Biochemist: How does this 79-residue minibinder sit on its target, a DNA/RNA non-specific endonuclease from Paeniclostridium, or possibly one domain of it?

Starting design: DDDKIEFKLKFIKITKTSDDGDDDDDDIILKMLKAAARILKKLLGDDDDDDDDDDLDDILDRLLKAADNGEMFIFAPPS

Target: MFKREKLIFNNKHFQKRVESKIREITCILEKDKLVYKYDTTTKIIVPEDIYKVIEENDTVYIVSLNKTILLIIPNSAFKDISQKNEFVKKIREFNS

Modelled complex:
Amino acid sequence: MFKREKLIFNNKHFQKRVESKIREITCILEKDKLVYKYDTTTKIIVPEDIYKVIEENDTVYIVSLNKTILLIIPNSAFKDISQKNEFVKKIREFNS
Amino acid sequence: DDDKIEFKLKFIKITKTSDDGDDDDDDIILKMLKAAARILKKLLGDDDDDDDDDDLDDILDRLLKAADNGEMFIFAPPS
């Protein structure tokens, strides 16, 4: 008999529950930076932060030079496939 | 040179909590984080050694900390 083991990632550091809340943000993609604003916080990603853009599992991953992930964006999070392709194209132009 | 493109997206704010709530969306978030951890594990590039399960857990913990600290953003599918 299985219970759903929600919020438990079965590792030694994640014994507490996590909570998720969805918030809308506006992302502004410029020629040489990506800017997000939510509430009063502004986050900026510049080309020097980005190691790689990976498209896999119907998801876009933007990987940091610090070898972490900056953004995880499922294809379905975009309005349509055209918006996703435009976003990915612009981000990949950061390294050009 | 007003070459700006505006995207309105929904992101998932992950916060550690001790509440006993039950939230059905968490399975999707766990899948997204596990997939991201596998991507990062492959990308870091040195691993065909002997310690695969613990490495993934460590990477997952790093992603969760980054999300909690606001350094990583996970975007939600449309509802």

Structural biologist: Its first strand pairs with the target backbone from R17 to L29, and its second with target L70 and I72. Its first helix lies across target I54 and Y61, while the second reaches target F9. Every structure and outcome here is computed, not measured. Mutations are always in the binder, and each round builds on the reference, the best design so far.

Biochemist: Round one is K13I, T17K, D19K and D20K. Binder K13 and T17 pair with target K21 and R17, and both aspartates graze target R17. Briefly, the effect on binding?

Structural biologist: Essentially none is predicted. Binder I13 adds packing on target R23 and Y38, and binder K17 on target K16 through V18, but losses elsewhere may offset that.

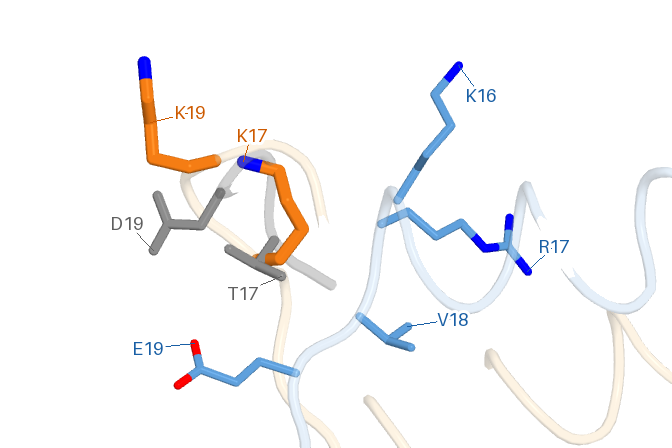
T17K and D19K near target K16 through E19, with old side chains gray, new ones orange and target residues blue. Each close-up shows one of several predicted models, with close polar atoms joined by dashes; the text counts only contacts that most of the models share.

Biochemist: G21I replaces a loop glycine that brushes target R17. How does it rank against the reference?

Structural biologist: They look equivalent in the predictions. The isoleucine reaches target K6, perhaps balancing lost strand packing on target V18 and E19.

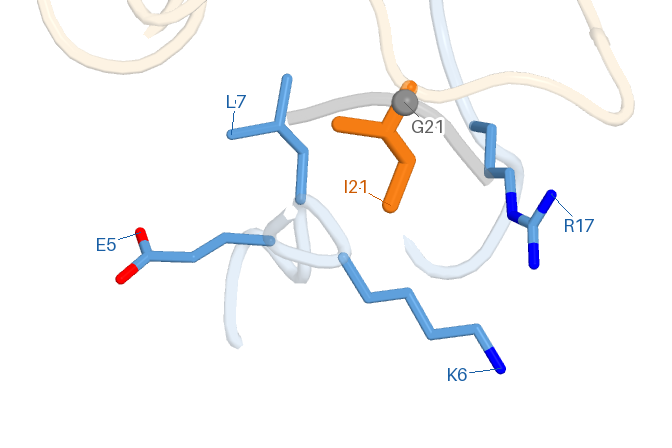
G21I with target K6 and R17.

Biochemist: Take K4G, K10R, D19I and P77A. The lysines rest on target E30 and I22; the others make only glancing contact. Is it correct that this outperforms the reference?

Structural biologist: No, predicted performance is on par. The pose shifts, and binder G4 loses packing while binder A77 gains target S76, possibly an even trade.

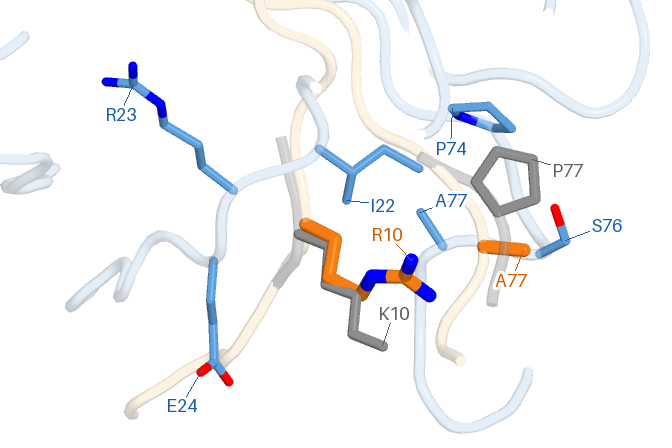
K10R and P77A with target I22 and S76.

Biochemist: Now F11T, K13I, M72L and F73H. Both phenylalanines touch target Y38, the lysine pairs with target K21, and the methionine covers target I69, L70 and I72. Does this hurt or help?

Structural biologist: It helps predicted binding and becomes the reference. Binder H73 hydrogen-bonds to target Y36 and Y38, and binder I13 packs on that Y38, which the smaller threonine releases. A polar partner may suit those tyrosine hydroxyls, though no mutation is isolated.

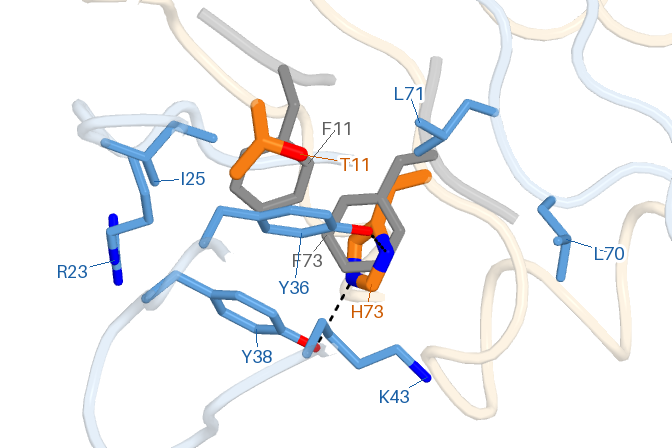
F73H and F11T with target I25, Y36 and Y38.

Biochemist: Binder I14 now just skims target E19 and S20. Is I14L an improvement?

Structural biologist: No, a predicted step backward. Leucine reaches target V18, but the pose shifts and binder T15 loses contacts with target E19 and K21. Beta-branched isoleucine may hold the strand's shape better.

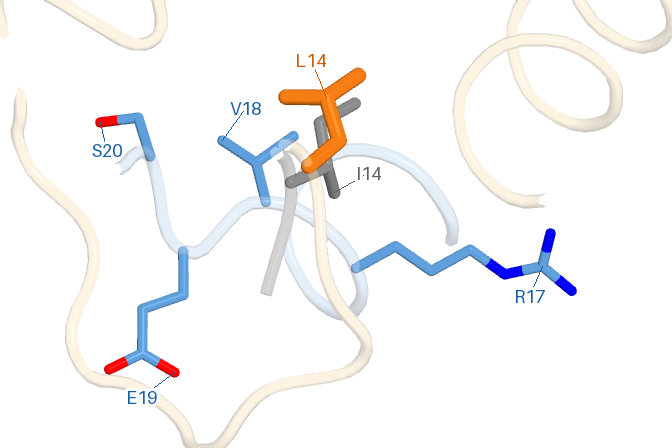
I14L beside target R17 through S20.

Biochemist: Binder I13 packs against target Y38. Briefly, I13Q and binding?

Structural biologist: It's predicted to impair it. Glutamine keeps the backbone pairing and hydrogen-bonds to target R23 but leaves target Y38, suggesting that nonpolar contact with the ring is worth more.

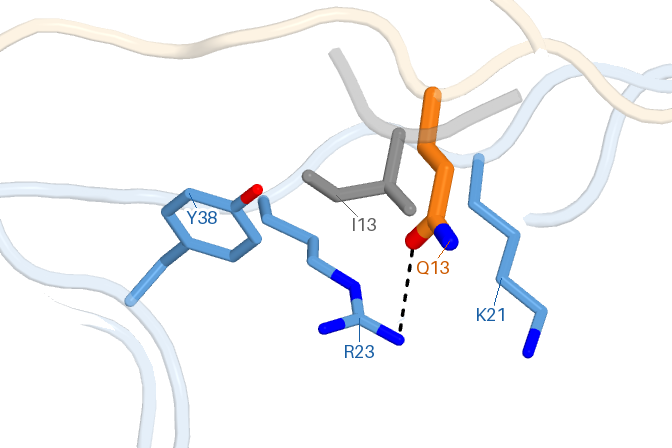
I13Q with target K21, R23 and Y38.

Biochemist: Rank D22Y, A35M, L43Y and L44D together against the reference. Binder L43 sits against target Y51, I54 and V63, and binder L44 against target K67; the others touch little or nothing.

Structural biologist: The reference is predicted to bind more strongly. The pose shifts, the methionine meets target N57, and binder Y43 trades target Y51 and V63 for K52. Tyrosine may fit that patch poorly, but the cause could be shared.

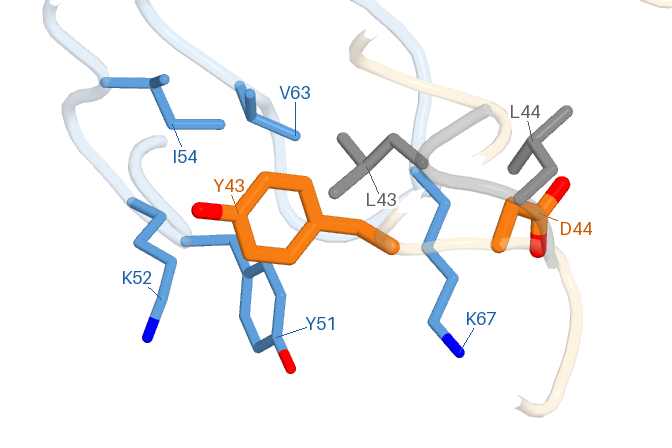
L43Y and L44D with target Y51, K52, I54, V63 and K67.

Biochemist: Consider T15Y, I29F, A35L and L72A. In order, the old residues pair with target E19, touch target V18, graze target Y61, and cover target I69 and I72. Is it fair to say this beats the reference?

Structural biologist: No, it's predicted to underperform badly. No reliable pose emerges, so contacts can't explain why.

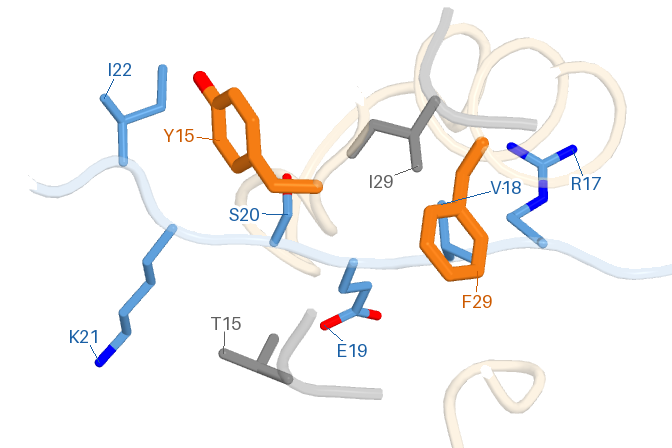
T15Y and I29F laid onto the earlier design's pose, near target V18, E19 and K21.

Biochemist: D24S changes a loop residue that scarcely reaches target N10. Does it hurt or help?

Structural biologist: It hurts, by prediction. Serine makes no lasting contact, and other binder residues lose contacts with target Q15 and K16, so the effect may be indirect.

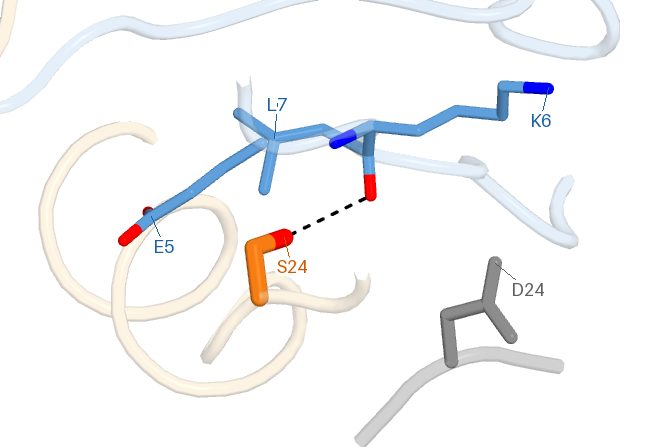
D24S near target E5, K6 and L7, with the old binder laid onto the new pose.

Biochemist: What about D3E, D22F, D24Q and A36S? The aspartates touch little or nothing, while the alanine nestles against target Y61 and I72. An improvement?

Structural biologist: No, a large predicted step backward. Binder F22 finds target Q15, but binder S36 loses target I72, and binder T15 unpairs from target E19. A hydroxyl on a nonpolar patch is one possible cause.

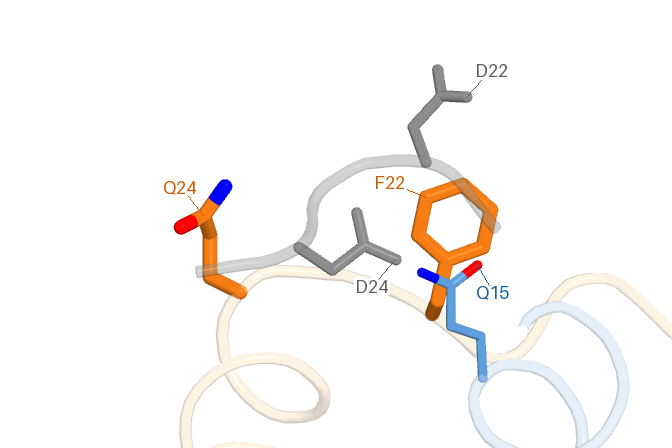
D22F and D24Q near target Q15, with the old binder laid onto the new pose.

Biochemist: Binder K65, in the second helix, has no stable target contact. Briefly, what does K65N do to binding?

Structural biologist: It improves it in the predictions and becomes the reference. Asparagine has no stable contact either, so the interface doesn't explain the gain.

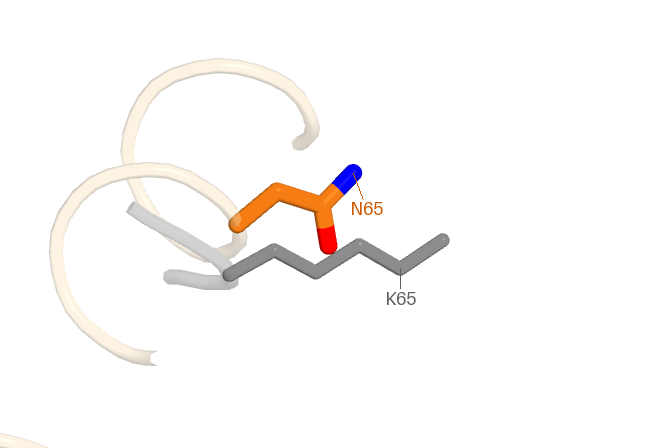
K65N, with no target residue close enough to draw.

Biochemist: D46E alters a first-helix residue that also stays off the target. Which binds more strongly, variant or reference?

Structural biologist: Neither; they're modelled as equivalent. Glutamate keeps the charge and stays clear too, which probably explains it.

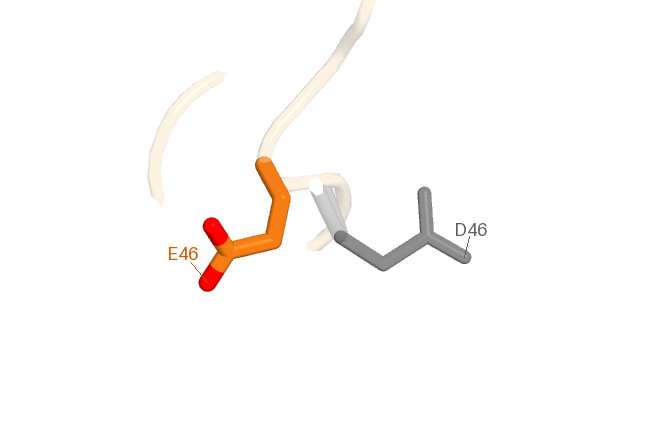
D46E, with no target residue within drawing range.

Biochemist: Next come I5F, K10A, K31N and F75Y. The isoleucine touches target E86 and K90, binder K10 target I22 through E24, and binder K31 nothing steadily. The phenylalanine sits among target I25, C27, Y36, L71 and I73. Does this outperform the reference?

Structural biologist: No, its predicted binding is far weaker. Binder F5 gains target L29 and F87, but binder A10 nearly lets go, binder Y75 loses target Y36, and binder H73 loses its hydrogen bond to target Y38. The added hydroxyl may disturb that nonpolar pocket, among other causes.

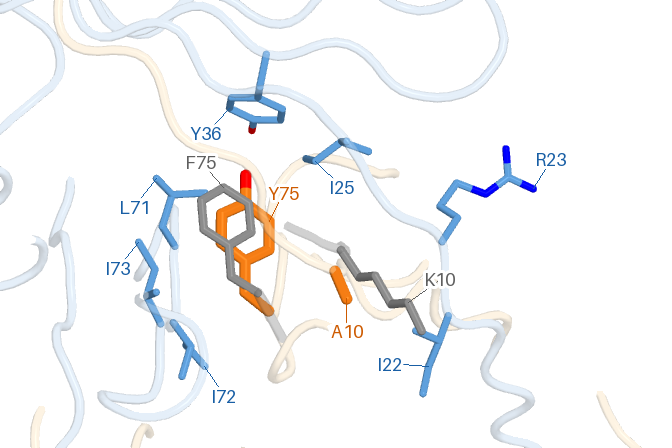
F75Y and K10A with target I22, I25, Y36, L71 and I73.

Biochemist: I5M, K10E, S18H and L43Q revisit the first two of those sites. Binder S18 grazes target R17, and binder L43 touches target Y51 and V63. Does this set hurt or help?

Structural biologist: Neither, as computed. Methionine adds target L29 and F87, and glutamine hydrogen-bonds to target K52. Those gains may offset placing binder E10 near the like-charged target E24.

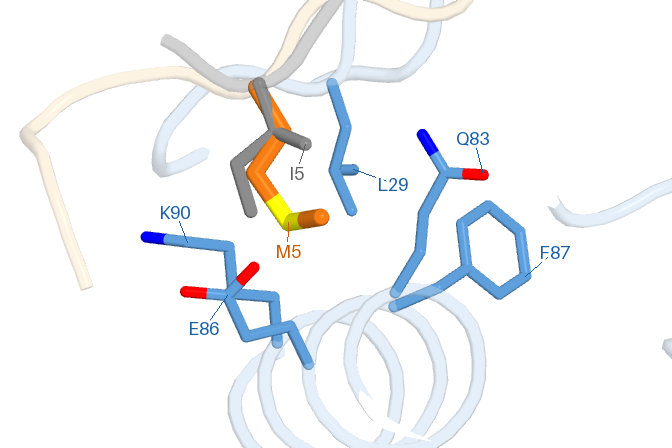
I5M with target L29, E86, F87 and K90.

Biochemist: Binder L9 both pairs with and packs against target I25. Is L9A an improvement?

Structural biologist: No, a predicted setback. Alanine keeps the backbone bond but loses the packing, suggesting that this strand position needs nonpolar bulk as well.

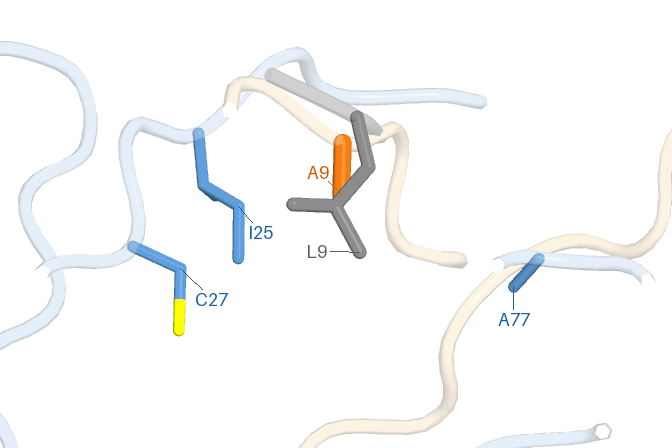
L9A with target I25, C27 and A77.

Biochemist: Now D20S, D23S, L43M and H73K. The aspartates hardly engage, the leucine meets target Y51 and V63, and the histidine bonds to target Y36 and Y38. Briefly, the effect?

Structural biologist: Predicted binding is impaired. Methionine retains the leucine's contacts, while lysine lies against Y36 and Y38 of the target without hydrogen-bonding to them. That loss is a plausible cause, though not isolated.

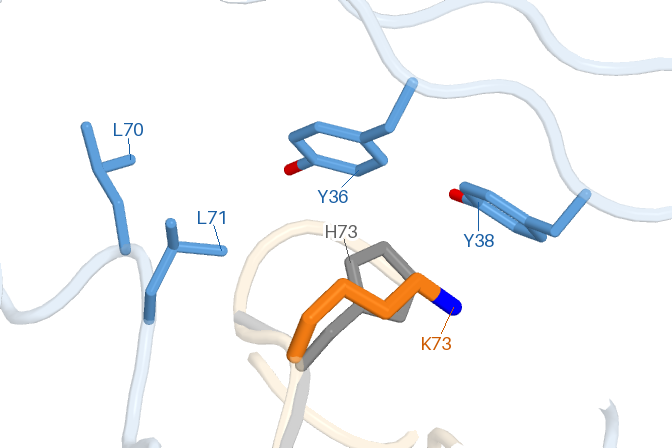
H73K with target Y36, Y38, L70 and L71.

Biochemist: Binder D2 only brushes target K31. How does D2V rank against the reference?

Structural biologist: They look equivalent in predicted strength. Valine finds no steady partner, so this position probably contributes little.

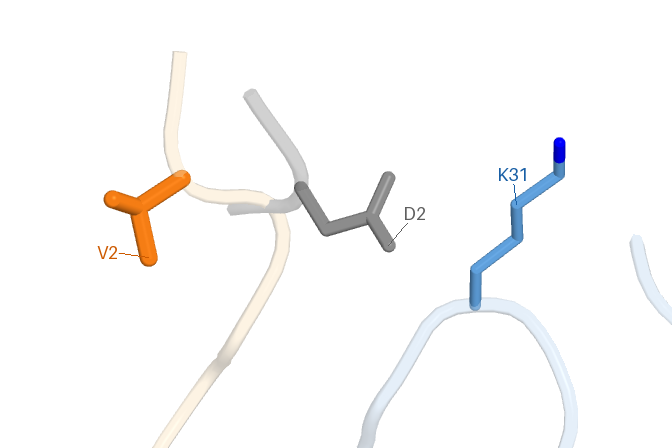
D2V near target K31.

Biochemist: Take I12Y, I14R, T15S and L72W. In order, the old residues graze target S20 through I22, touch target V18, pair with target E19, and rest on target I69. Is it correct that this beats the reference?

Structural biologist: No, it's predicted to fall far short. The pose shifts, binder R14 and S15 disengage, and tryptophan lies on target L70 and I72 instead. Weakened strand pairing and added bulk may both contribute.

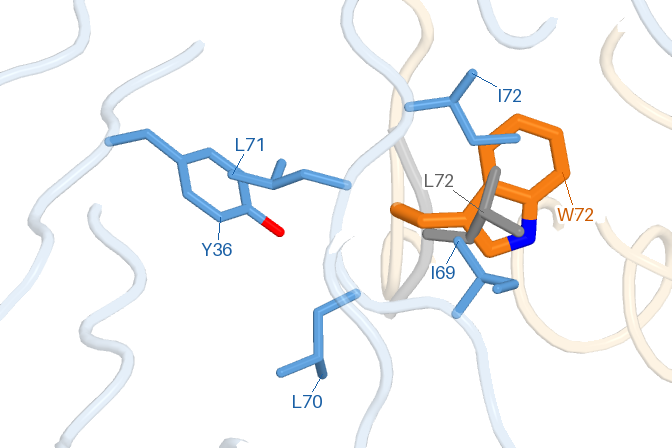
L72W with target Y36 and I69 through I72.

Biochemist: Consider D24K, I39V, D54I and D68E. Only the isoleucine has steady contacts, with target I54, E56 and Y61. An improvement?

Structural biologist: Yes, a predicted improvement, and the new reference. Valine keeps those contacts, the other three stay off the target, and binder I13 and T15 gain packing on target K21. Reduced negative charge might help this acidic binder, but no single mutation can take credit.

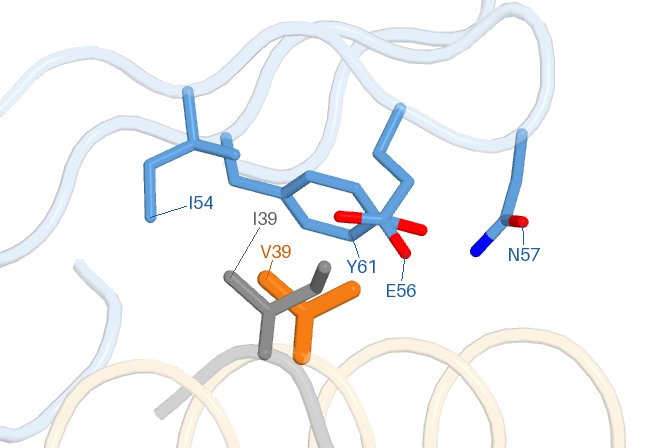
I39V with target I54, E56, N57 and Y61.

Biochemist: Which design is best overall?

Structural biologist: That one, predicted to bind far better than the start. It carries F11T, K13I, D24K, I39V, D54I, K65N, D68E, M72L and F73H.

Final design: DDDKIEFKLKTIIITKTSDDGDDKDDDIILKMLKAAARVLKKLLGDDDDDDDDIDLDDILDRLLNAAENGELHIFAPPS

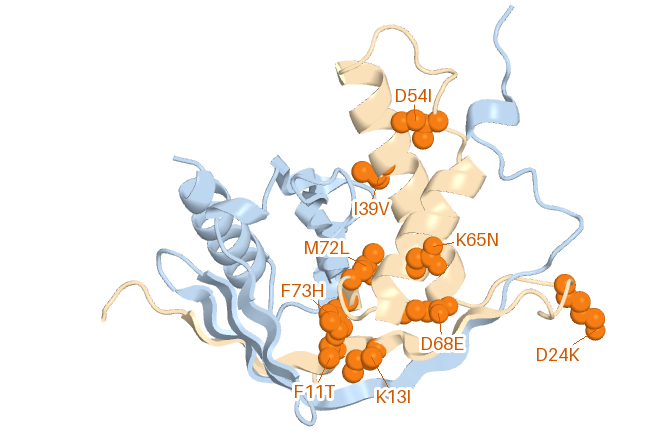
The final complex, target pale blue and binder pale orange, with side chains that differ from the start as orange spheres.

Biochemist: So what does this target want from a binder?

Structural biologist: The predictions favor two paired strands, one along target R17 to L29 and one along target L70 to I72. Single mutations support binder L9 for nonpolar bulk near target I25, binder I13 against target Y38, and beta-branched binder I14. Grouped mutations suggest binder H73 for hydrogen bonds to target Y36 and Y38, binder F75 in the neighboring nonpolar pocket, and a medium-sized hydrophobe at binder position 72. The modelled interface also rests on binder F7, beside target F87, and on the binder's nonpolar helix face of A36, V39, L40 and L43.

On the binder, the predictions disfavor trimming L9, putting glutamine at 13 or leucine at 14 and, less certainly, replacing T15 or adding hydroxyls at 36 and 75. Extra contacts alone don't ensure better predicted binding, and binder positions with little or no contact, such as 24 and 65, can still matter.